# Mutating a nanobody against a Vibrionaceae DUF4174 protein

The target was a DUF4174 domain-containing protein from Vibrionaceae, and the sequence used may represent just one domain of it.

Target sequence: MCRLPLLALIAFSASVASYPAYEPSWTHRSILYFAPSEDEYVRQFLYETLTNECALKERDVVTLVMTHDGFTEPSWLKLEFDVAKLAKIYRIDEEEHTAILIGKDGEEKYRWGKETDWSFINELIDSMPMRQREMRLQGSPCSI

The site centred on a helical stretch near the C-terminus, where hydrophobic F120, L124 and M128 lay among D117, S119, E123, S127 and P129. Beside it ran a strand carrying K109, Y110 and R111, with R91, E107 and E108 in nearby loops.

The binder was a nanobody (VHH), numbered here sequentially along its chain rather than by an antibody scheme.

Starting sequence: EVQLVESGGGLVQAGGSLRLSCVASGIFNDGKVFAWYRQPPGNERDWVATILGDSTKYADSVKGRFTVSRDNAKNTLYLQMNSLEPEDTATYYCWDFQENIWGQGTLVTVSS

The predicted pose of the binder on its target:
Amino acid sequence: MCRLPLLALIAFSASVASYPAYEPSWTHRSILYFAPSEDEYVRQFLYETLTNECALKERDVVTLVMTHDGFTEPSWLKLEFDVAKLAKIYRIDEEEHTAILIGKDGEEKYRWGKETDWSFINELIDSMPMRQREMRLQGSPCSI
Amino acid sequence: EVQLVESGGGLVQAGGSLRLSCVASGIFNDGKVFAWYRQPPGNERDWVATILGDSTKYADSVKGRFTVSRDNAKNTLYLQMNSLEPEDTATYYCWDFQENIWGQGTLVTVSS
Repeated sequence: MCRLPLLALIAFSASVASYPAYEPSWTHRSILYFAPSEDEYVRQFLYETLTNECALKERDVVTLVMTHDGFTEPSWLKLEFDVAKLAKIYRIDEEEHTAILIGKDGEEKYRWGKETDWSFINELIDSMPMRQREMRLQGSPCSI
Repeated sequence: EVQLVESGGGLVQAGGSLRLSCVASGIFNDGKVFAWYRQPPGNERDWVATILGDSTKYADSVKGRFTVSRDNAKNTLYLQMNSLEPEDTATYYCWDFQENIWGQGTLVTVSS
């Protein structure tokens, strides 16, 4: 039978809200943030996810932080995923900060460095055809 | 069917300037997202710049030297490359983010 369903996908037996780094979720987008250690840039990123929570939730974005030295947020991430294998699959330089936006289709859409321009990321997500349909159906209520 | 055609590549001396063009046959408005990538000889494709409306982003290696822009009336994406270095030698591609379509590329060679 066809082996194509294993297109470098992480094989997890998690729920339907699983980590779709390698397959379509159709329910959420992901930002994967890789760093060498839990440093000032990681702490800043985590703070910013809290201050942008409404915008992220409106766009169905899940944020995942992983460091080479073993820190993860959420903390269960390292229990469900092989972080080193994820970093290898996405060709992450262990000594650099790399963030990756993954669409609901499981495809990498954009990657950037240690600092996040949330306005640009939100605008990029809003440019996607599926996101534009979502906005027509539910609006864009996060104007606080 | 969307098509992208790059042009403007060539041989240039280090420190020189070059402007690349990418003409698109499909929808070309402020809602379209385009990017420039480059592939150095024998290497993988590297991101160079992205443009969404008036918003622009650049790789650190080209920041301050390269400028991406668009002319919606001409369906054309531009990459202005200044202060060129031998490390900028590559085939340059434009990419339509929404359609996931690449141009055929234009070769830029920077001599020392």

All structures and outcomes described here were predicted by computation, and none was measured. Each variant carried one mutation and was compared with the parent sequence, meaning the best design up to that point.

## L52->F

The CDR2 mutation L52->F ranked lower than the parent sequence. Leucine had rested against the target's E123 and L124, whereas the phenylalanine variant could not be placed reliably. A rigid ring may have been too bulky for that spot on the helix.

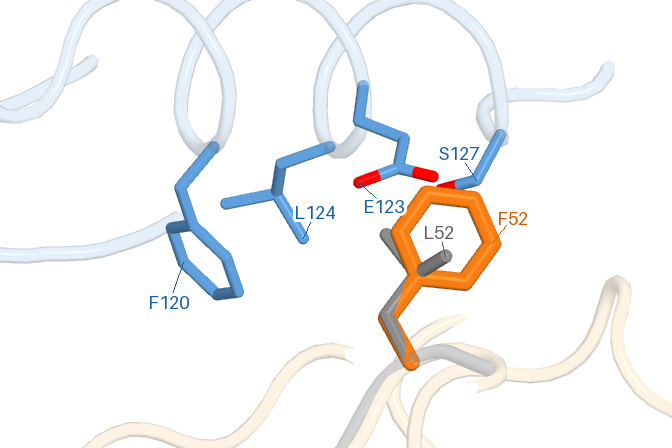
L52->F overlaid on the parent pose near target F120, E123, L124 and S127, with the old side chain gray, the new one orange and target residues blue. These views use one predicted model apiece and draw its polar contacts as dashes; the discussion ignores those that don't recur across predictions.

## F97->R

In CDR3, F97->R was predicted to be harmful. The phenylalanine had lain against target K109, L124 and M128, and with arginine the binding mode became uncertain. A positive charge was probably a poor match for hydrophobic side chains bordered by a lysine.

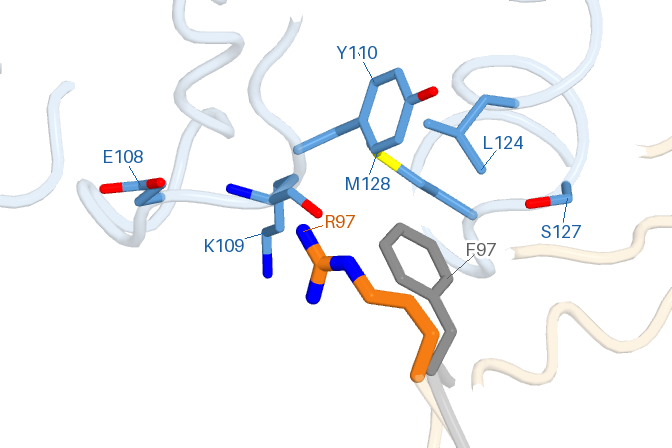
F97->R overlaid on the parent pose, with target K109, Y110, L124 and M128 among the residues drawn.

## G31->Q

G31->Q, in CDR1, was predicted to be harmless, leaving the ranking about the same. Glycine and glutamine alike only grazed target S127, so the added side chain apparently found little to do. The parent sequence was kept.

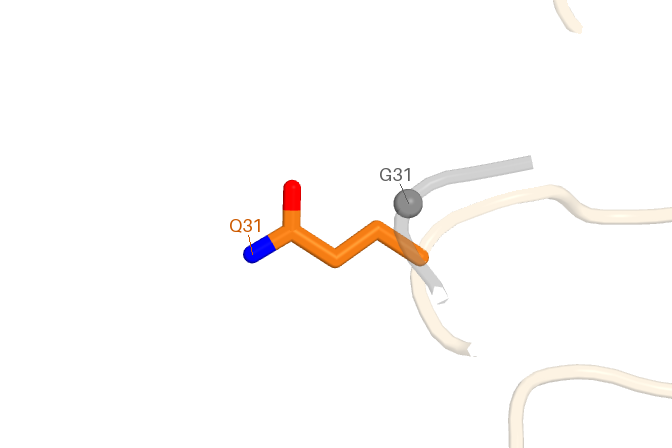
G31->Q, with no target residue close enough to be drawn.

## V33->P

The V33->P variant underperformed in silico. This CDR1 valine had made hydrophobic contact with target L124, and proline left no dependable pose. Proline removes a backbone NH and restricts the chain, so it may have distorted the end of the loop.

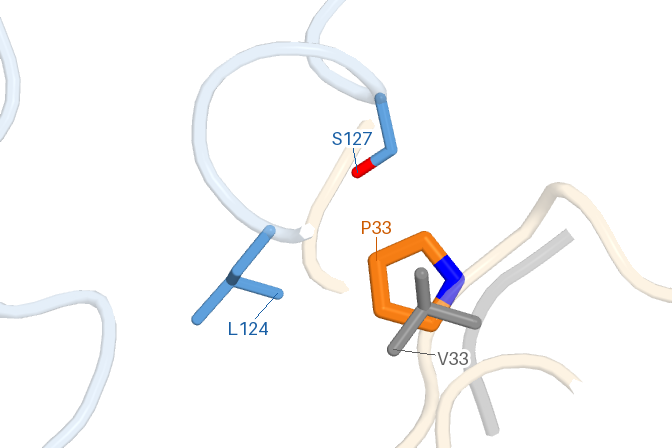
V33->P beside target L124 and S127.

## G53->K

G53->K, in CDR2, ranked higher and became the parent sequence. Glycine had made no consistent contact, while lysine just reached target E123, and the binder's neighbouring L52 gained contact with F120. A positive charge near the glutamate plausibly helped, although the direct contact was marginal.

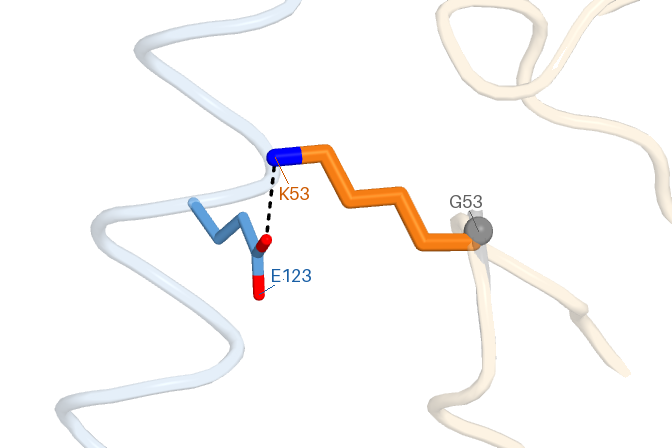
G53->K beside target E123.

## V33->P with K53 present

On the new parent sequence, V33->P was predicted to be severely damaging. Once more, a valine seated on target L124 gave way to a complex that could not be modelled with confidence. The lysine in CDR2 evidently did not compensate.

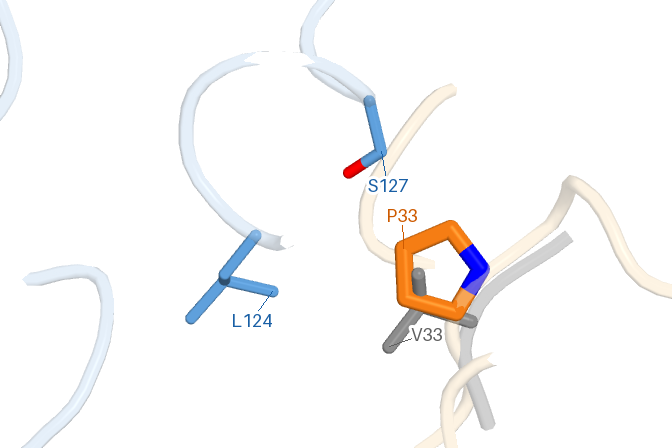
V33->P in the K53 background, beside target L124 and S127.

## K57->P

K57->P was expected to reduce affinity sharply. This CDR2 lysine had lain against target F120 and D117, forming a salt bridge with the aspartate, and the proline variant had no reliable pose. Lysine offers a hydrocarbon stem for a ring and a charged tip for an acid. Proline has neither the reach nor the charge, and may also have strained the backbone.

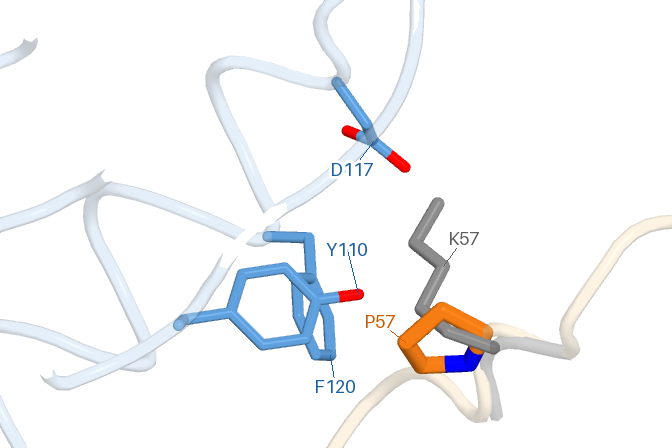
K57->P overlaid on the parent pose near target Y110, D117 and F120.

## L52->N

With L52->N, the design ranked far lower. Leucine now touched target F120, E123 and L124, but asparagine gave no trustworthy placement. The two are similar in size, so the likely problem was a polar amide on a largely hydrophobic patch.

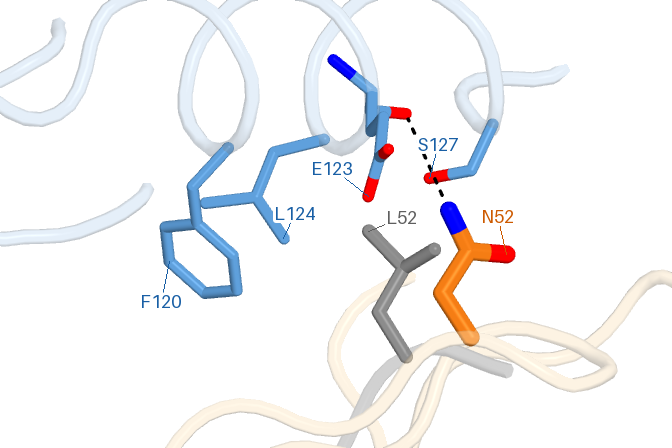
L52->N near target F120, E123, L124 and S127.

## F97->K

F97->K underperformed by a wide margin in silico. The ring's contacts with target K109, L124 and M128 gave way to an uncertain pose, as they had with arginine. Both results suggested that a long, positive side chain was unwelcome next to K109 and its nonpolar neighbours.

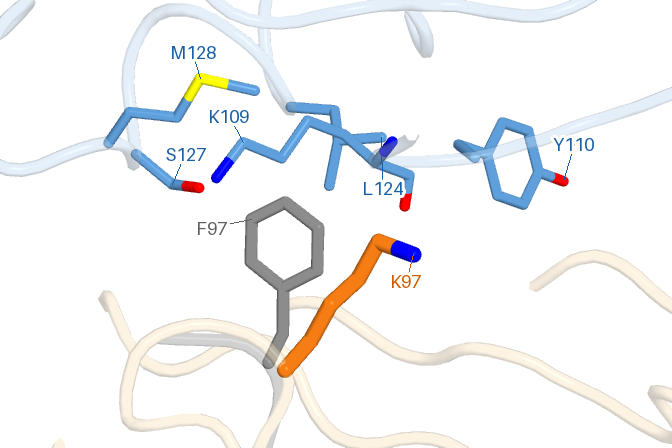
F97->K overlaid on the parent pose near target K109, Y110, L124, S127 and M128.

## K57->Y

The K57->Y mutation was predicted to be very harmful. Lysine had bridged to target D117 while leaning on F120, and no convincing complex emerged with tyrosine. An aromatic ring could in principle pack against F120, but it cannot replace the charge pairing, which may be what this position needed.

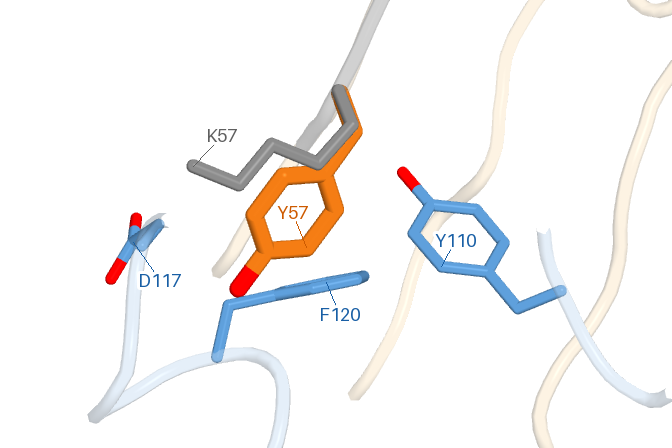
K57->Y overlaid on the parent pose near target Y110, D117 and F120.

## Q98->G

In CDR3, Q98->G ranked far below the parent sequence. Glutamine had hydrogen-bonded to the backbone of target S127 and rested on P129, while the glycine variant lacked a well-defined pose. Removing the side chain probably cost an anchor at the end of the helix and may have loosened the loop.

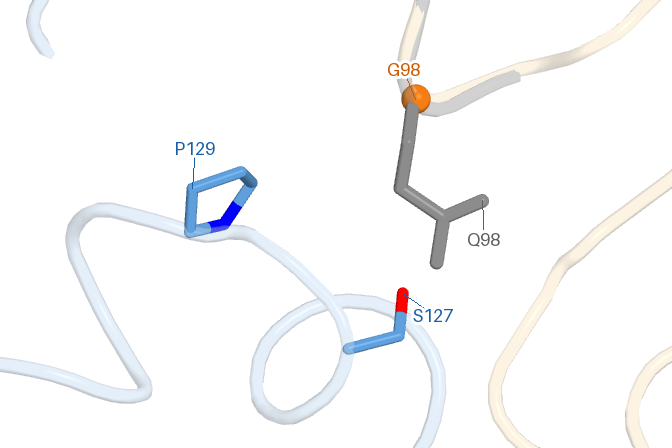
Q98->G overlaid on the parent pose near target S127 and P129.

## S55->R

S55->R, in CDR2, was expected to enhance affinity greatly, and it was carried forward alongside K53. Serine had only made contact with target F120. Arginine kept that contact, formed salt bridges with D117 and E123, and hydrogen-bonded to S119. Its long stem and broad guanidinium group appeared well suited to an aromatic ring flanked by acids.

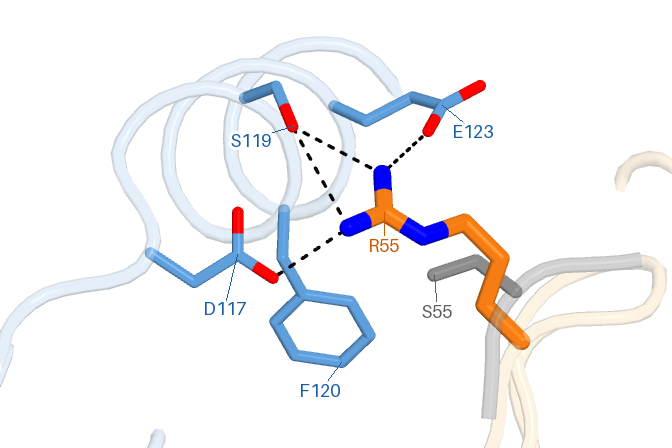
S55->R among target D117, S119, F120 and E123.

## L52->W

Predictions for L52->W were strongly damaging. Leucine's fit against target F120, E123 and L124 was replaced by an unreliable pose. Taken with phenylalanine and asparagine, this suggested that position 52 needed a side chain both nonpolar and moderate in size.

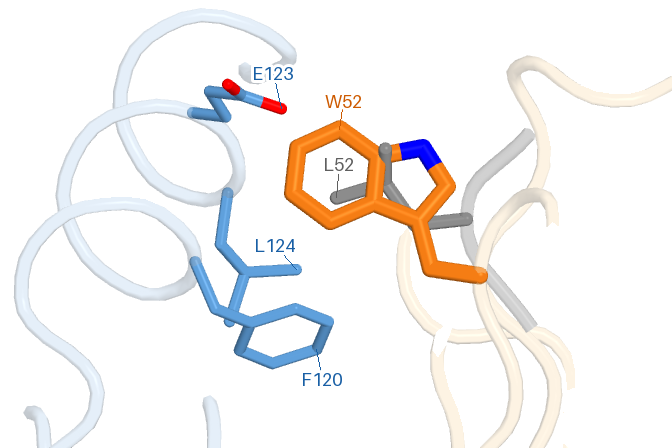
L52->W beside target F120, E123 and L124.

## K53->L

K53->L ranked much lower. In the parent sequence, which now contained R55, this lysine formed a full salt bridge with target E123, whereas leucine made no lasting contact. Since glycine had also fared worse than lysine, the benefit probably came from charge and reach rather than bulk alone.

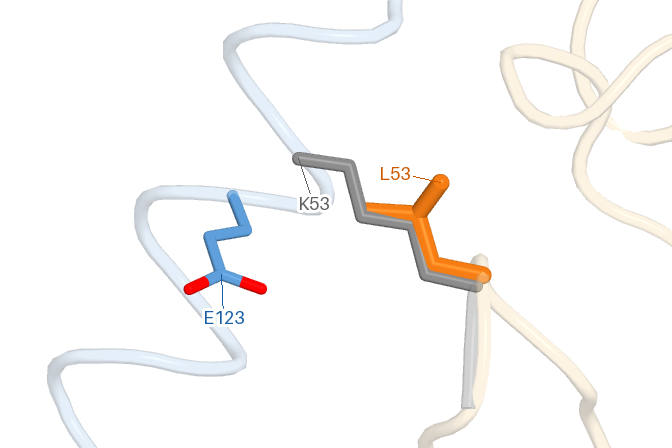
K53->L beside target E123.

## F97->A

F97->A outperformed the parent sequence in silico and replaced it. Where the ring had pressed on target K109, L124 and M128, alanine only brushed K109 and M128. Elsewhere, the binder's W47 gained contact with R111, W95 with K109, and Q98 with M128. The binder's E44 lost its salt bridge with R91, and Q98 no longer packed against S127, though it kept the backbone hydrogen bond.

Removing the ring may have let the surrounding residues settle onto the target. That reading also fitted arginine and lysine, which had kept the position bulky while adding charge.

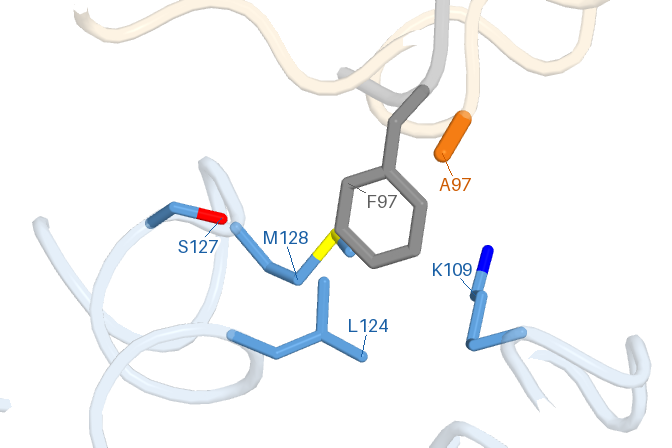
F97->A near target K109, L124, S127 and M128.

## K57->Y with R55 and A97 present

In this background, K57->Y was predicted to be highly damaging. The lysine now lay against target Y110 as well as D117 and F120, and tyrosine again left the pose unresolved. Although the binder's R55 also paired with D117 in the parent sequence, it apparently could not stand in for K57 and its salt bridge.

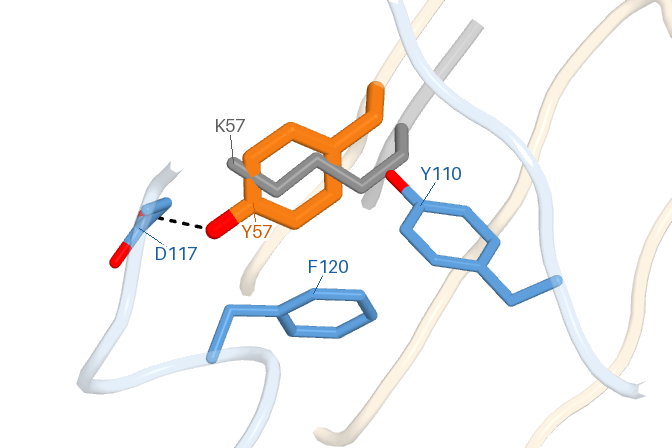
K57->Y in the R55 and A97 background, near target Y110, D117 and F120.

## N100->I

The CDR3 mutation N100->I ranked lower and was not kept. Asparagine had been at the edge of contact with target E107, and isoleucine packed against it. The added contact did not explain the decline, though a hydrophobic group may be a poor partner for a glutamate.

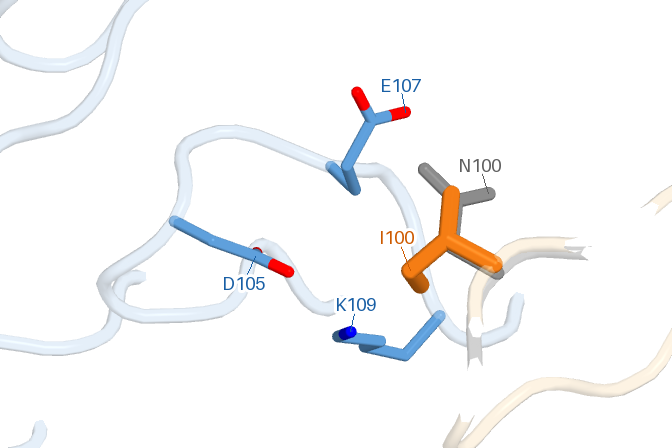
N100->I near target D105, E107 and K109.

## The resulting design

The best design combined G53->K, S55->R and F97->A. It ranked far higher than the starting sequence, and its interface was predicted with moderate confidence.

Final sequence: EVQLVESGGGLVQAGGSLRLSCVASGIFNDGKVFAWYRQPPGNERDWVATILKDRTKYADSVKGRFTVSRDNAKNTLYLQMNSLEPEDTATYYCWDAQENIWGQGTLVTVSS

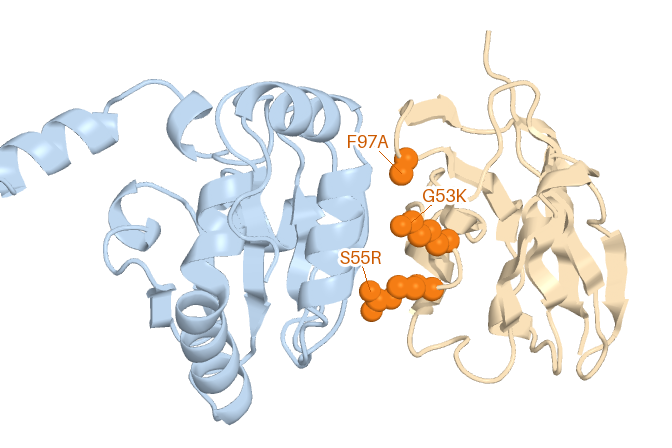
The final complex, with the target pale blue, the binder pale orange and the side chains that differ from the start as orange spheres.

## What this target wants from a binder

The predictions favored a compact hydrophobic contact on the helix, bordered by positive charge. On the binder, V33 met target L124, and L52 covered F120, E123 and L124. Around them, long basic side chains suited the target's acids: K53 paired with E123, K57 with D117, and R55 with both, while the latter two residues also lay against F120.

In CDR3, the predictions favored a small residue at 97 and a glutamine at 98 that could hydrogen-bond to the target's S127 backbone and rest on M128 and P129. The binder's W47, T50 and W95 covered the target's K109–R111 strand, and E44 and D46 met R91, the aspartate through a salt bridge. Those positions were never mutated, so their preferences remained untested.

The substitutions to avoid, by the same predictions, were aromatic rings or a polar amide at 52, proline at 33, uncharged replacements at 53 or 57, long basic residues at 97, glycine at 98 and isoleucine at 100. More contact at a single position did not reliably raise the ranking, and matching charge and size to the local surface appeared to matter more.